Side-chain edits in a minibinder against an acyl-CoA thioester hydrolase

The target is an acyl-CoA thioester hydrolase from Alphaproteobacteria, modelled with this sequence: MAGIVYYANYLKFIERARSEWVRSLGVDQRQLKDEAGVVFAVRRIEADYLAPARFEDELTVTTALHAVTPARLVLDQTVSRADAALFQARVTLVAMDGRGAPVRLPAALRAAL

Its site combines a helical face, an exposed strand and nearby loops. The starting binder has 63 residues: METDIEKKLKKLRKESPDGIYEILPPMEDPEDGYMAEAAKAIYKDPKTGEWVRDFKYILYPIQ

Predicted structure:
Amino acid sequence: MAGIVYYANYLKFIERARSEWVRSLGVDQRQLKDEAGVVFAVRRIEADYLAPARFEDELTVTTALHAVTPARLVLDQTVSRADAALFQARVTLVAMDGRGAPVRLPAALRAAL
Amino acid sequence: METDIEKKLKKLRKESPDGIYEILPPMEDPEDGYMAEAAKAIYKDPKTGEWVRDFKYILYPIQ
């Protein structure tokens, strides 16, 4: 592609940023899975693809809390170049057990928010 | 031999010294032809006074 990063990669960019955002709250996702069998899963992504990213772009992924309930974590994530938005998403996360059944969000996560 | 992302974090640290700044392993996608230097920055936004949790990439082509 002529200097453009394929648009589907935005989902990879925000996923890694989201994992680090959760870690920054003191939540160890590997430990949560290993000890409680609980993982986070994306229930819904609502996204706008505003402009392509290009090579040598400096991208910032901003992750902000939109809403939290005992069962759902909703995040607004923006990928920007300087102050211009390239991609915006609202991401709904749930917690699931090893059977794929929904469970309440970990208490440590809710307490850190 | 300071990377571009390290230079950017150094600048952020000067502006917001109480922040947490971490260089992360680069993300490589040879199929889509890029490598991304990556970093996490948690800092107080000087304009708003609010704490932000940003993740930064700088994108490069893979030969």

The binder's fourth strand pairs with the target strand spanning E56 to T62. Its side chains also reach the target's helical N9, F13, R16 and E20, and the target's loop residues V5 and F55. All structures and binding outcomes here are computed predictions, not measurements. Each design is compared with the baseline, meaning the best design so far.

The first design combines Y34L and D54R. Binder Y34, in the third strand, lies against target V5, N9, F13 and F55 and hydrogen-bonds to N9. Binder D54, in the fourth, touches target T60 and hydrogen-bonds to T62. Predicted affinity after the pair is improved, and this becomes the baseline. L34 keeps the same neighbours without the hydrogen bond, while R54 lies across both threonines. Leucine may suit the largely nonpolar patch better, but the credit can't be divided between the edits.

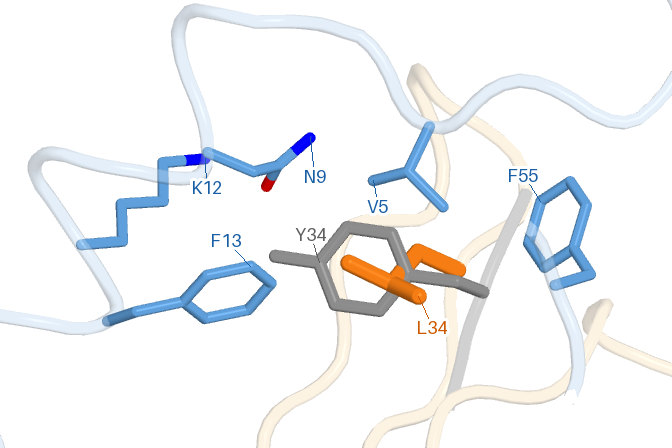
Y34L beside target V5, N9, F13 and F55, with the old side chain gray, the new one orange and target residues blue. Each close-up shows one of several predicted models, with close polar atoms joined by dashes; only those that persist from model to model count as bonds in the text.

Next is Y57L, in the fourth strand, where tyrosine contacts target F13 and V61 and hydrogen-bonds to the F13 backbone. With this edit, the target is predicted to find the binder a tighter partner, so it is carried forward. Leucine retains the F13 contact and the backbone pairing with target L59. Binder M27 now reaches target R16, and binder F55 packs against target V61, suggesting that a smaller side chain lets its neighbours settle in.

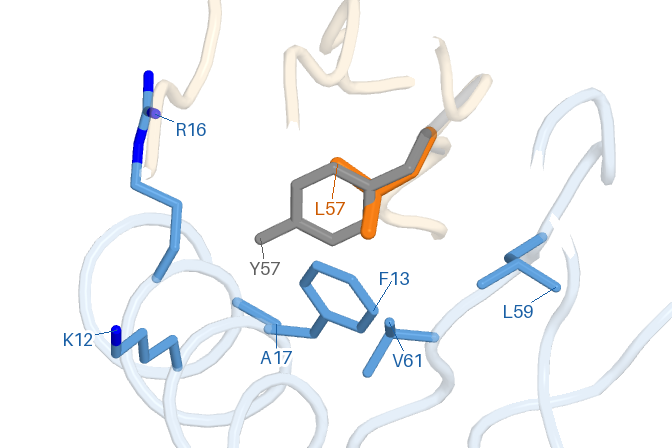
Y57L among target F13, R16, L59 and V61.

Another design pairs L24Y with R54K. Binder L24 rests against target E20 from a loop, and binder R54 covers target T60 and T62. The expected effect on affinity is strongly detrimental, and the baseline stays. Y24 adds a hydrogen bond to E20, but K54 no longer touches T62, and binder K40 loses a hydrogen bond to target S24. Either the bulkier ring or the reduced strand coverage could be responsible.

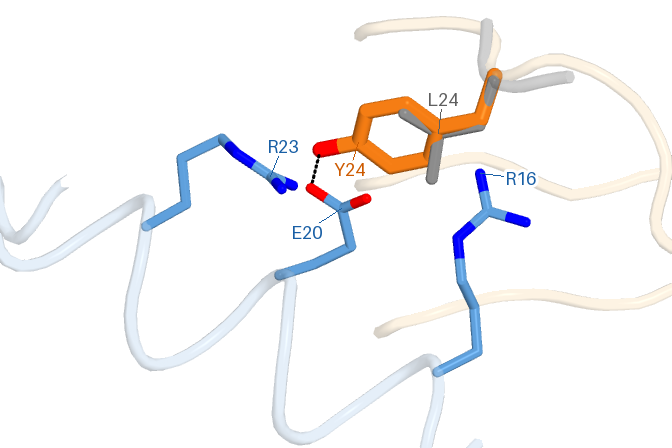
L24Y near target R16, E20 and R23.

Now take L24V with L57Y, replacing the leucines that touch target E20 and F13, respectively. Modelled affinity after these edits is reduced, so neither is kept. V24 only grazes target R16. Y57 recovers its earlier contacts, while the packing gained by binder M27 and F55 disappears. Valine may be too short and tyrosine too large, though this pair doesn't separate them.

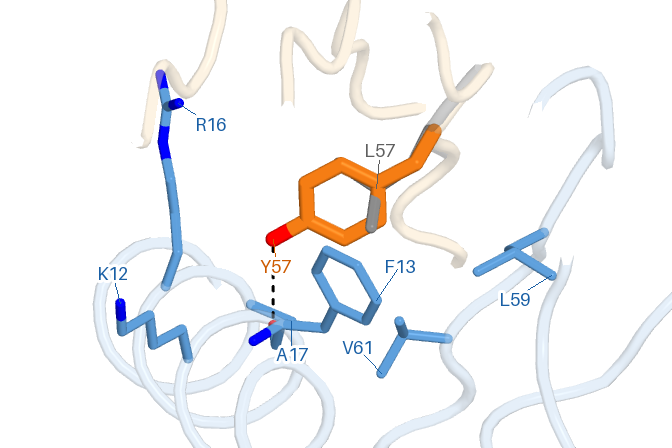
L57Y among target F13, R16, L59 and V61.

D4R changes a residue in the binder's helix that has no steady target contact. If it is built in, the target should find a tighter partner, according to the prediction, and this is the new baseline. R4 forms salt bridges with target E56 and E58 and hydrogen-bonds to the E56 backbone. The likely benefit comes from replacing a negative charge near an acidic strand with a positive one long enough to reach it.

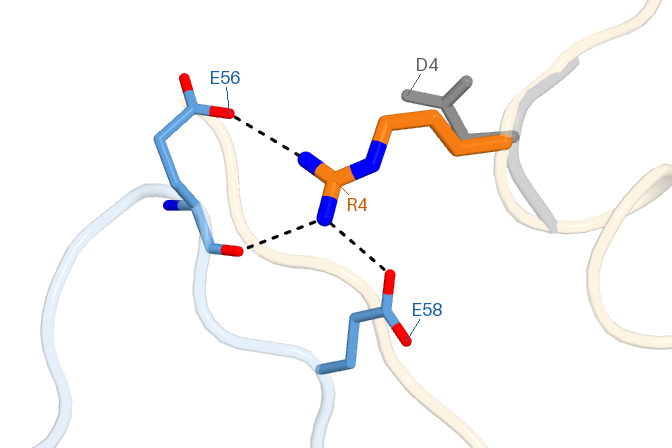
D4R beside target E56 and E58.

L59V and P61L sit toward the end of the binder's fourth strand. Binder L59 contacts target V5, F13 and L59, and binder P61 meets target F55. The computed effect on affinity is strongly detrimental, and both are dropped. V59 preserves the backbone pairing but trades target V5 and F13 for target F55, which L61 also touches. Valine probably falls short of the hydrophobic patch, although losing the proline's rigidity may contribute.

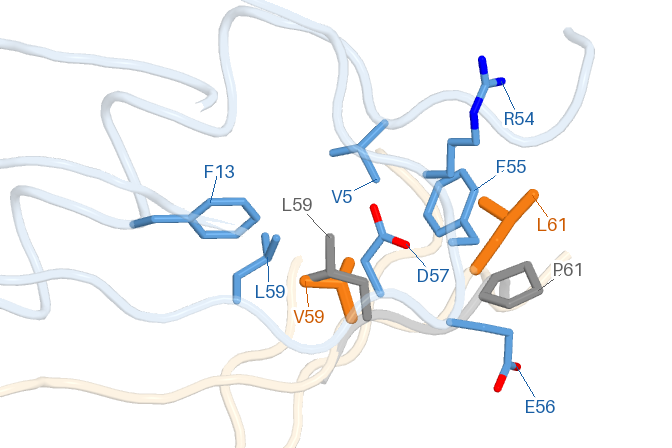
L59V and P61L with target V5, F13, F55 and L59.

L57Y is then made alone, replacing the leucine against target F13. Predicted affinity afterward is reduced, so leucine stays. Tyrosine again bonds to the F13 backbone and touches target V61, and again binder M27 and F55 lose their packing against target R16 and V61. The added hydrogen bond apparently doesn't repay the disturbance to its neighbours.

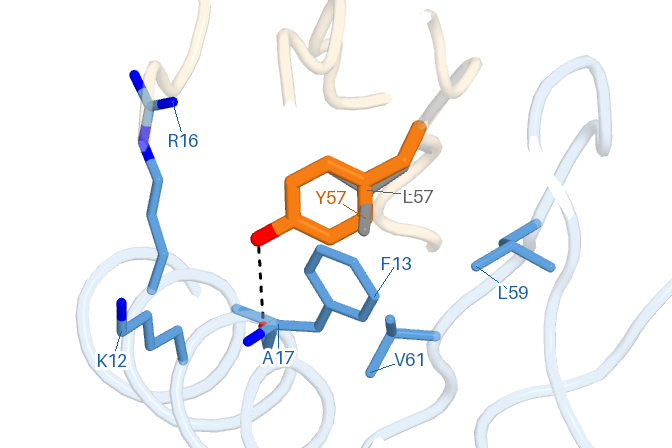
L57Y with target F13, R16, A17 and V61.

Y60F removes the hydroxyl from a fourth-strand residue that only brushes target F55 and E56. The target is expected to find this an essentially unchanged partner, and the baseline keeps tyrosine. F60 rests against target E56, with no other contacts shifting. The hydroxyl seems to contribute little at this peripheral position.

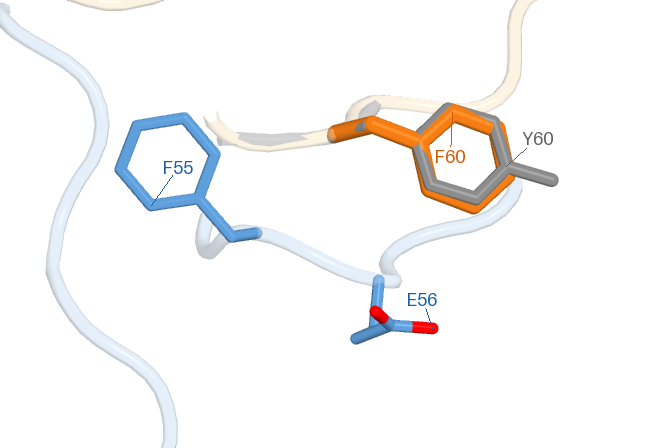
Y60F next to target F55 and E56.

The next pair is L24S and I58R. Binder L24 touches target E20, and binder I58, on the pairing strand, lies against target E58. The predicted effect on affinity is strongly detrimental, so the baseline holds. S24 makes little contact. R58 forms salt bridges with target E56 and E58 and bonds to the E56 backbone, while binder R4 loses its bond there. The new arginine may largely duplicate R4's job as serine gives up packing, but neither edit is isolated.

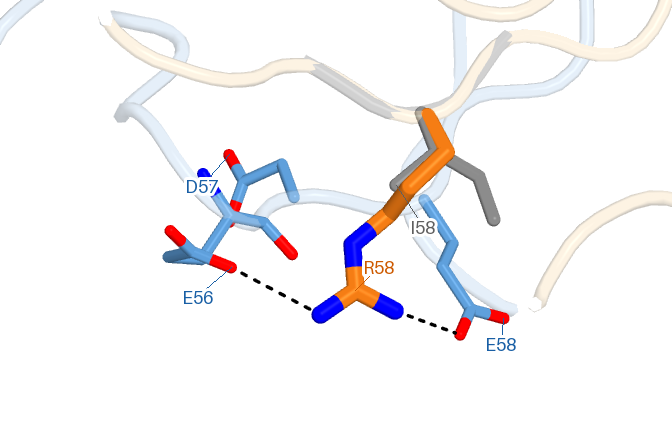
I58R alongside target E56, D57 and E58.

P25A alters a binder loop residue whose backbone hydrogen-bonds to target R16. Computed affinity after the edit is about the same, and proline is retained. Alanine makes the same bond, which fits an interaction that depends on the main chain and asks little of the side chain.

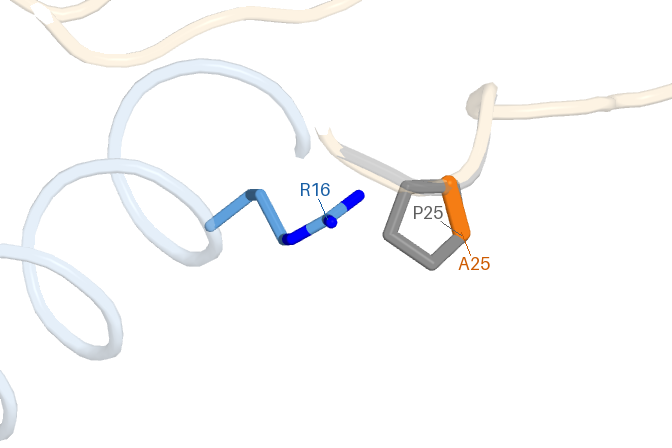
P25A beside target R16.

L59P replaces the binder leucine that contacts target V5, F13 and L59 and pairs with the backbone of target E56 and D57. With proline here, the target is predicted to find a far looser partner, and the edit is discarded. The binder adopts a different pose, with P59 against target F55. Proline has no amide hydrogen to donate and fits poorly in a strand, so it probably disrupts pairing and packing together.

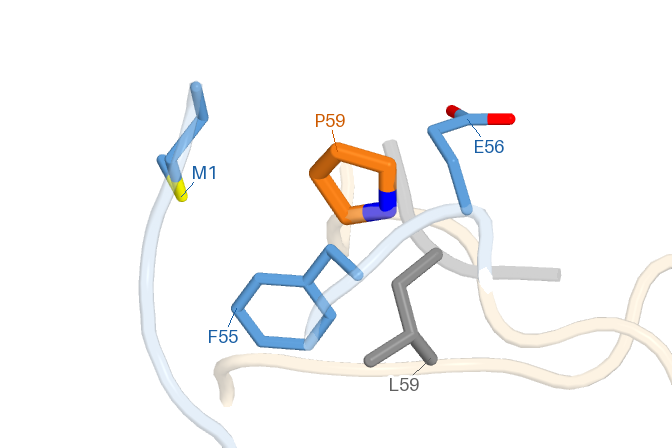
L59P with target M1, F55 and E56, the old binder laid onto the new pose.

L59Y puts an aromatic ring in place of that same leucine against target V5, F13 and L59. The modelled effect on affinity is strongly detrimental, and leucine remains. Tyrosine keeps V5 and F13, reaches target F55 and hydrogen-bonds to target N9. However, it loses target L59 and the backbone bond to D57, and binder R4 loses its bridge to target E58. The ring likely takes too much room for the strands to pair fully.

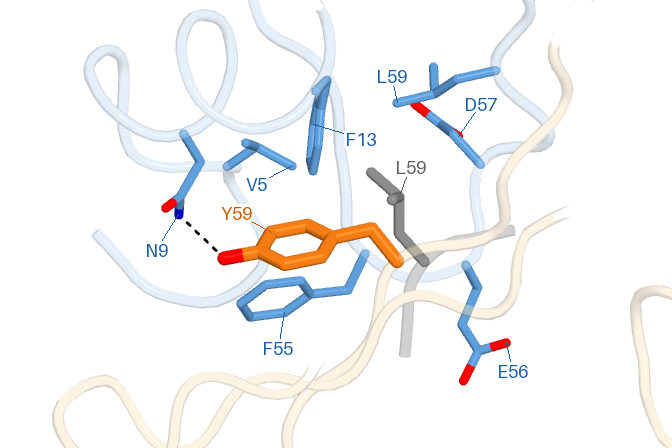
L59Y among target V5, N9, F13, F55, D57 and L59.

R54G removes the binder side chain lying over target T60 and T62. Predicted affinity after this edit is reduced, so arginine stays. Glycine scarcely meets the target strand, and binder K40 loses its salt bridge to target E20. Lost packing and a more flexible strand are both plausible causes.

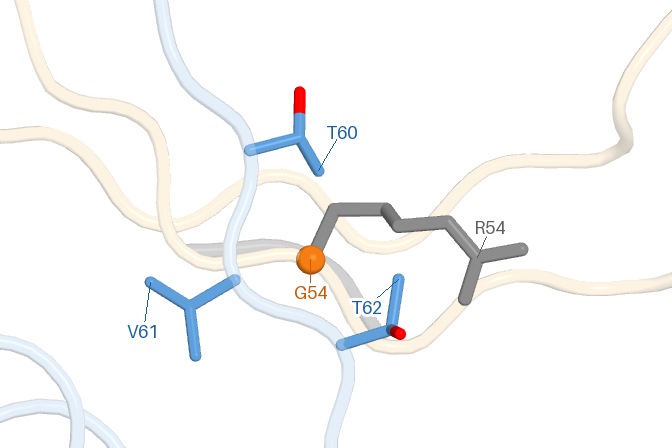
R54G opposite target T60, V61 and T62.

L34F enlarges the third-strand leucine that contacts target V5, N9, F13 and F55. The target is expected to find this binder a looser partner, and the edit isn't kept. Phenylalanine loses V5, while nearby binder D32 gives up its contact with target Y6 and its hydrogen bond to N9, despite gaining a salt bridge to target K12. A flat ring seems to fit less well than leucine, consistent with the design that replaced Y34.

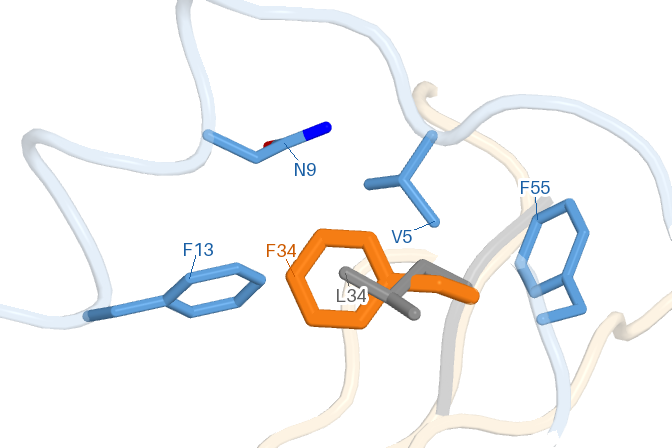
L34F with target V5, N9, F13 and F55.

L24W and L57N replace the binder leucines against target E20 and F13. The expected effect on affinity is detrimental, leaving the baseline in place. W24 touches target S19 and E20. N57 keeps its backbone pairing but loses F13, and binder F55 stops packing against target V61. A polar amide is probably a poor match for that nonpolar surface, though tryptophan's share is unknown.

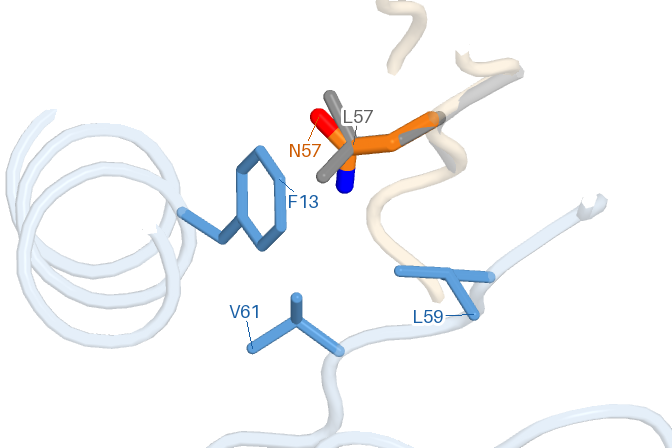
L57N near target F13, L59 and V61.

G33I adds a branched side chain to the binder's third strand, where glycine only skims target F55. Predicted affinity afterward is greatly reduced, and glycine stays. No reliable pose emerges, so contacts can't explain the result. The binder's fold may need glycine's small size or backbone freedom here.

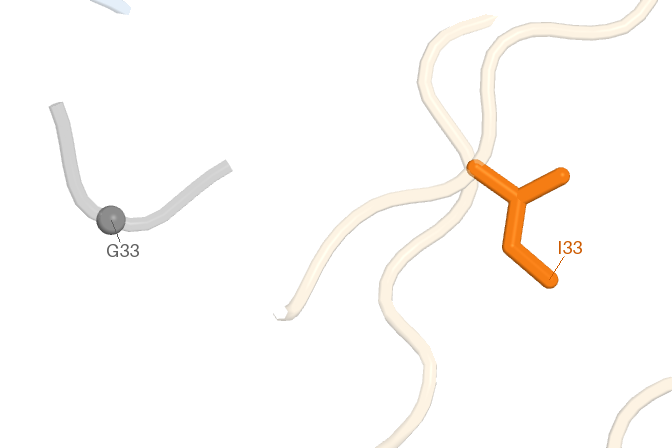
G33I, with the variant laid onto the earlier design's pose and no target residue close enough to draw.

The best design overall carries D4R, Y34L, D54R and Y57L. It has a confidently modelled interface and is predicted to bind far better than the start: METRIEKKLKKLRKESPDGIYEILPPMEDPEDGLMAEAAKAIYKDPKTGEWVRRFKLILYPIQ

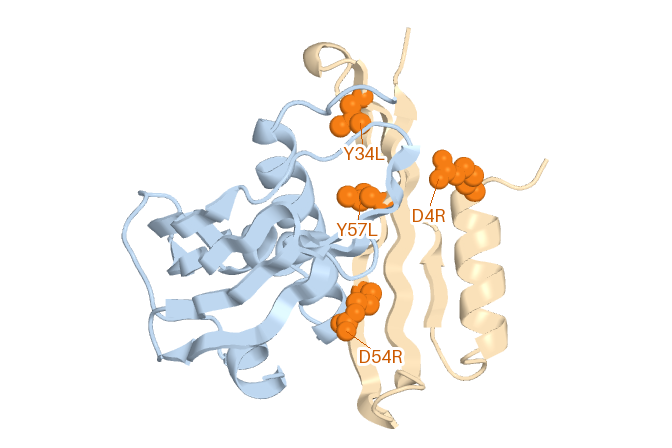
The whole final complex, with the target pale blue, the binder pale orange and the side chains that differ from the start as orange spheres.

For this target, the predictions favor an intact binder strand paired through positions 55, 57 and 59, with medium-sized aliphatic side chains around target F13. Leucine does best among the residues tried at binder 34, 57 and 59, and at 57 it appears to leave room for binder M27 and F55 to pack. They also favor a long positive side chain at binder 4, facing target E56 and E58, and one at binder 54 that covers target T60 and T62, as arginine does.

The predictions argue against aromatic rings at binder 34, 57 and 59, even when they add a hydrogen bond, and against proline at 59, glycine at 54 or isoleucine in place of G33. Leucine is the safest choice at binder 24, although every alternative there comes with a second edit. Binder positions 25 and 60 look more permissive, accepting alanine and phenylalanine, respectively, with little predicted change.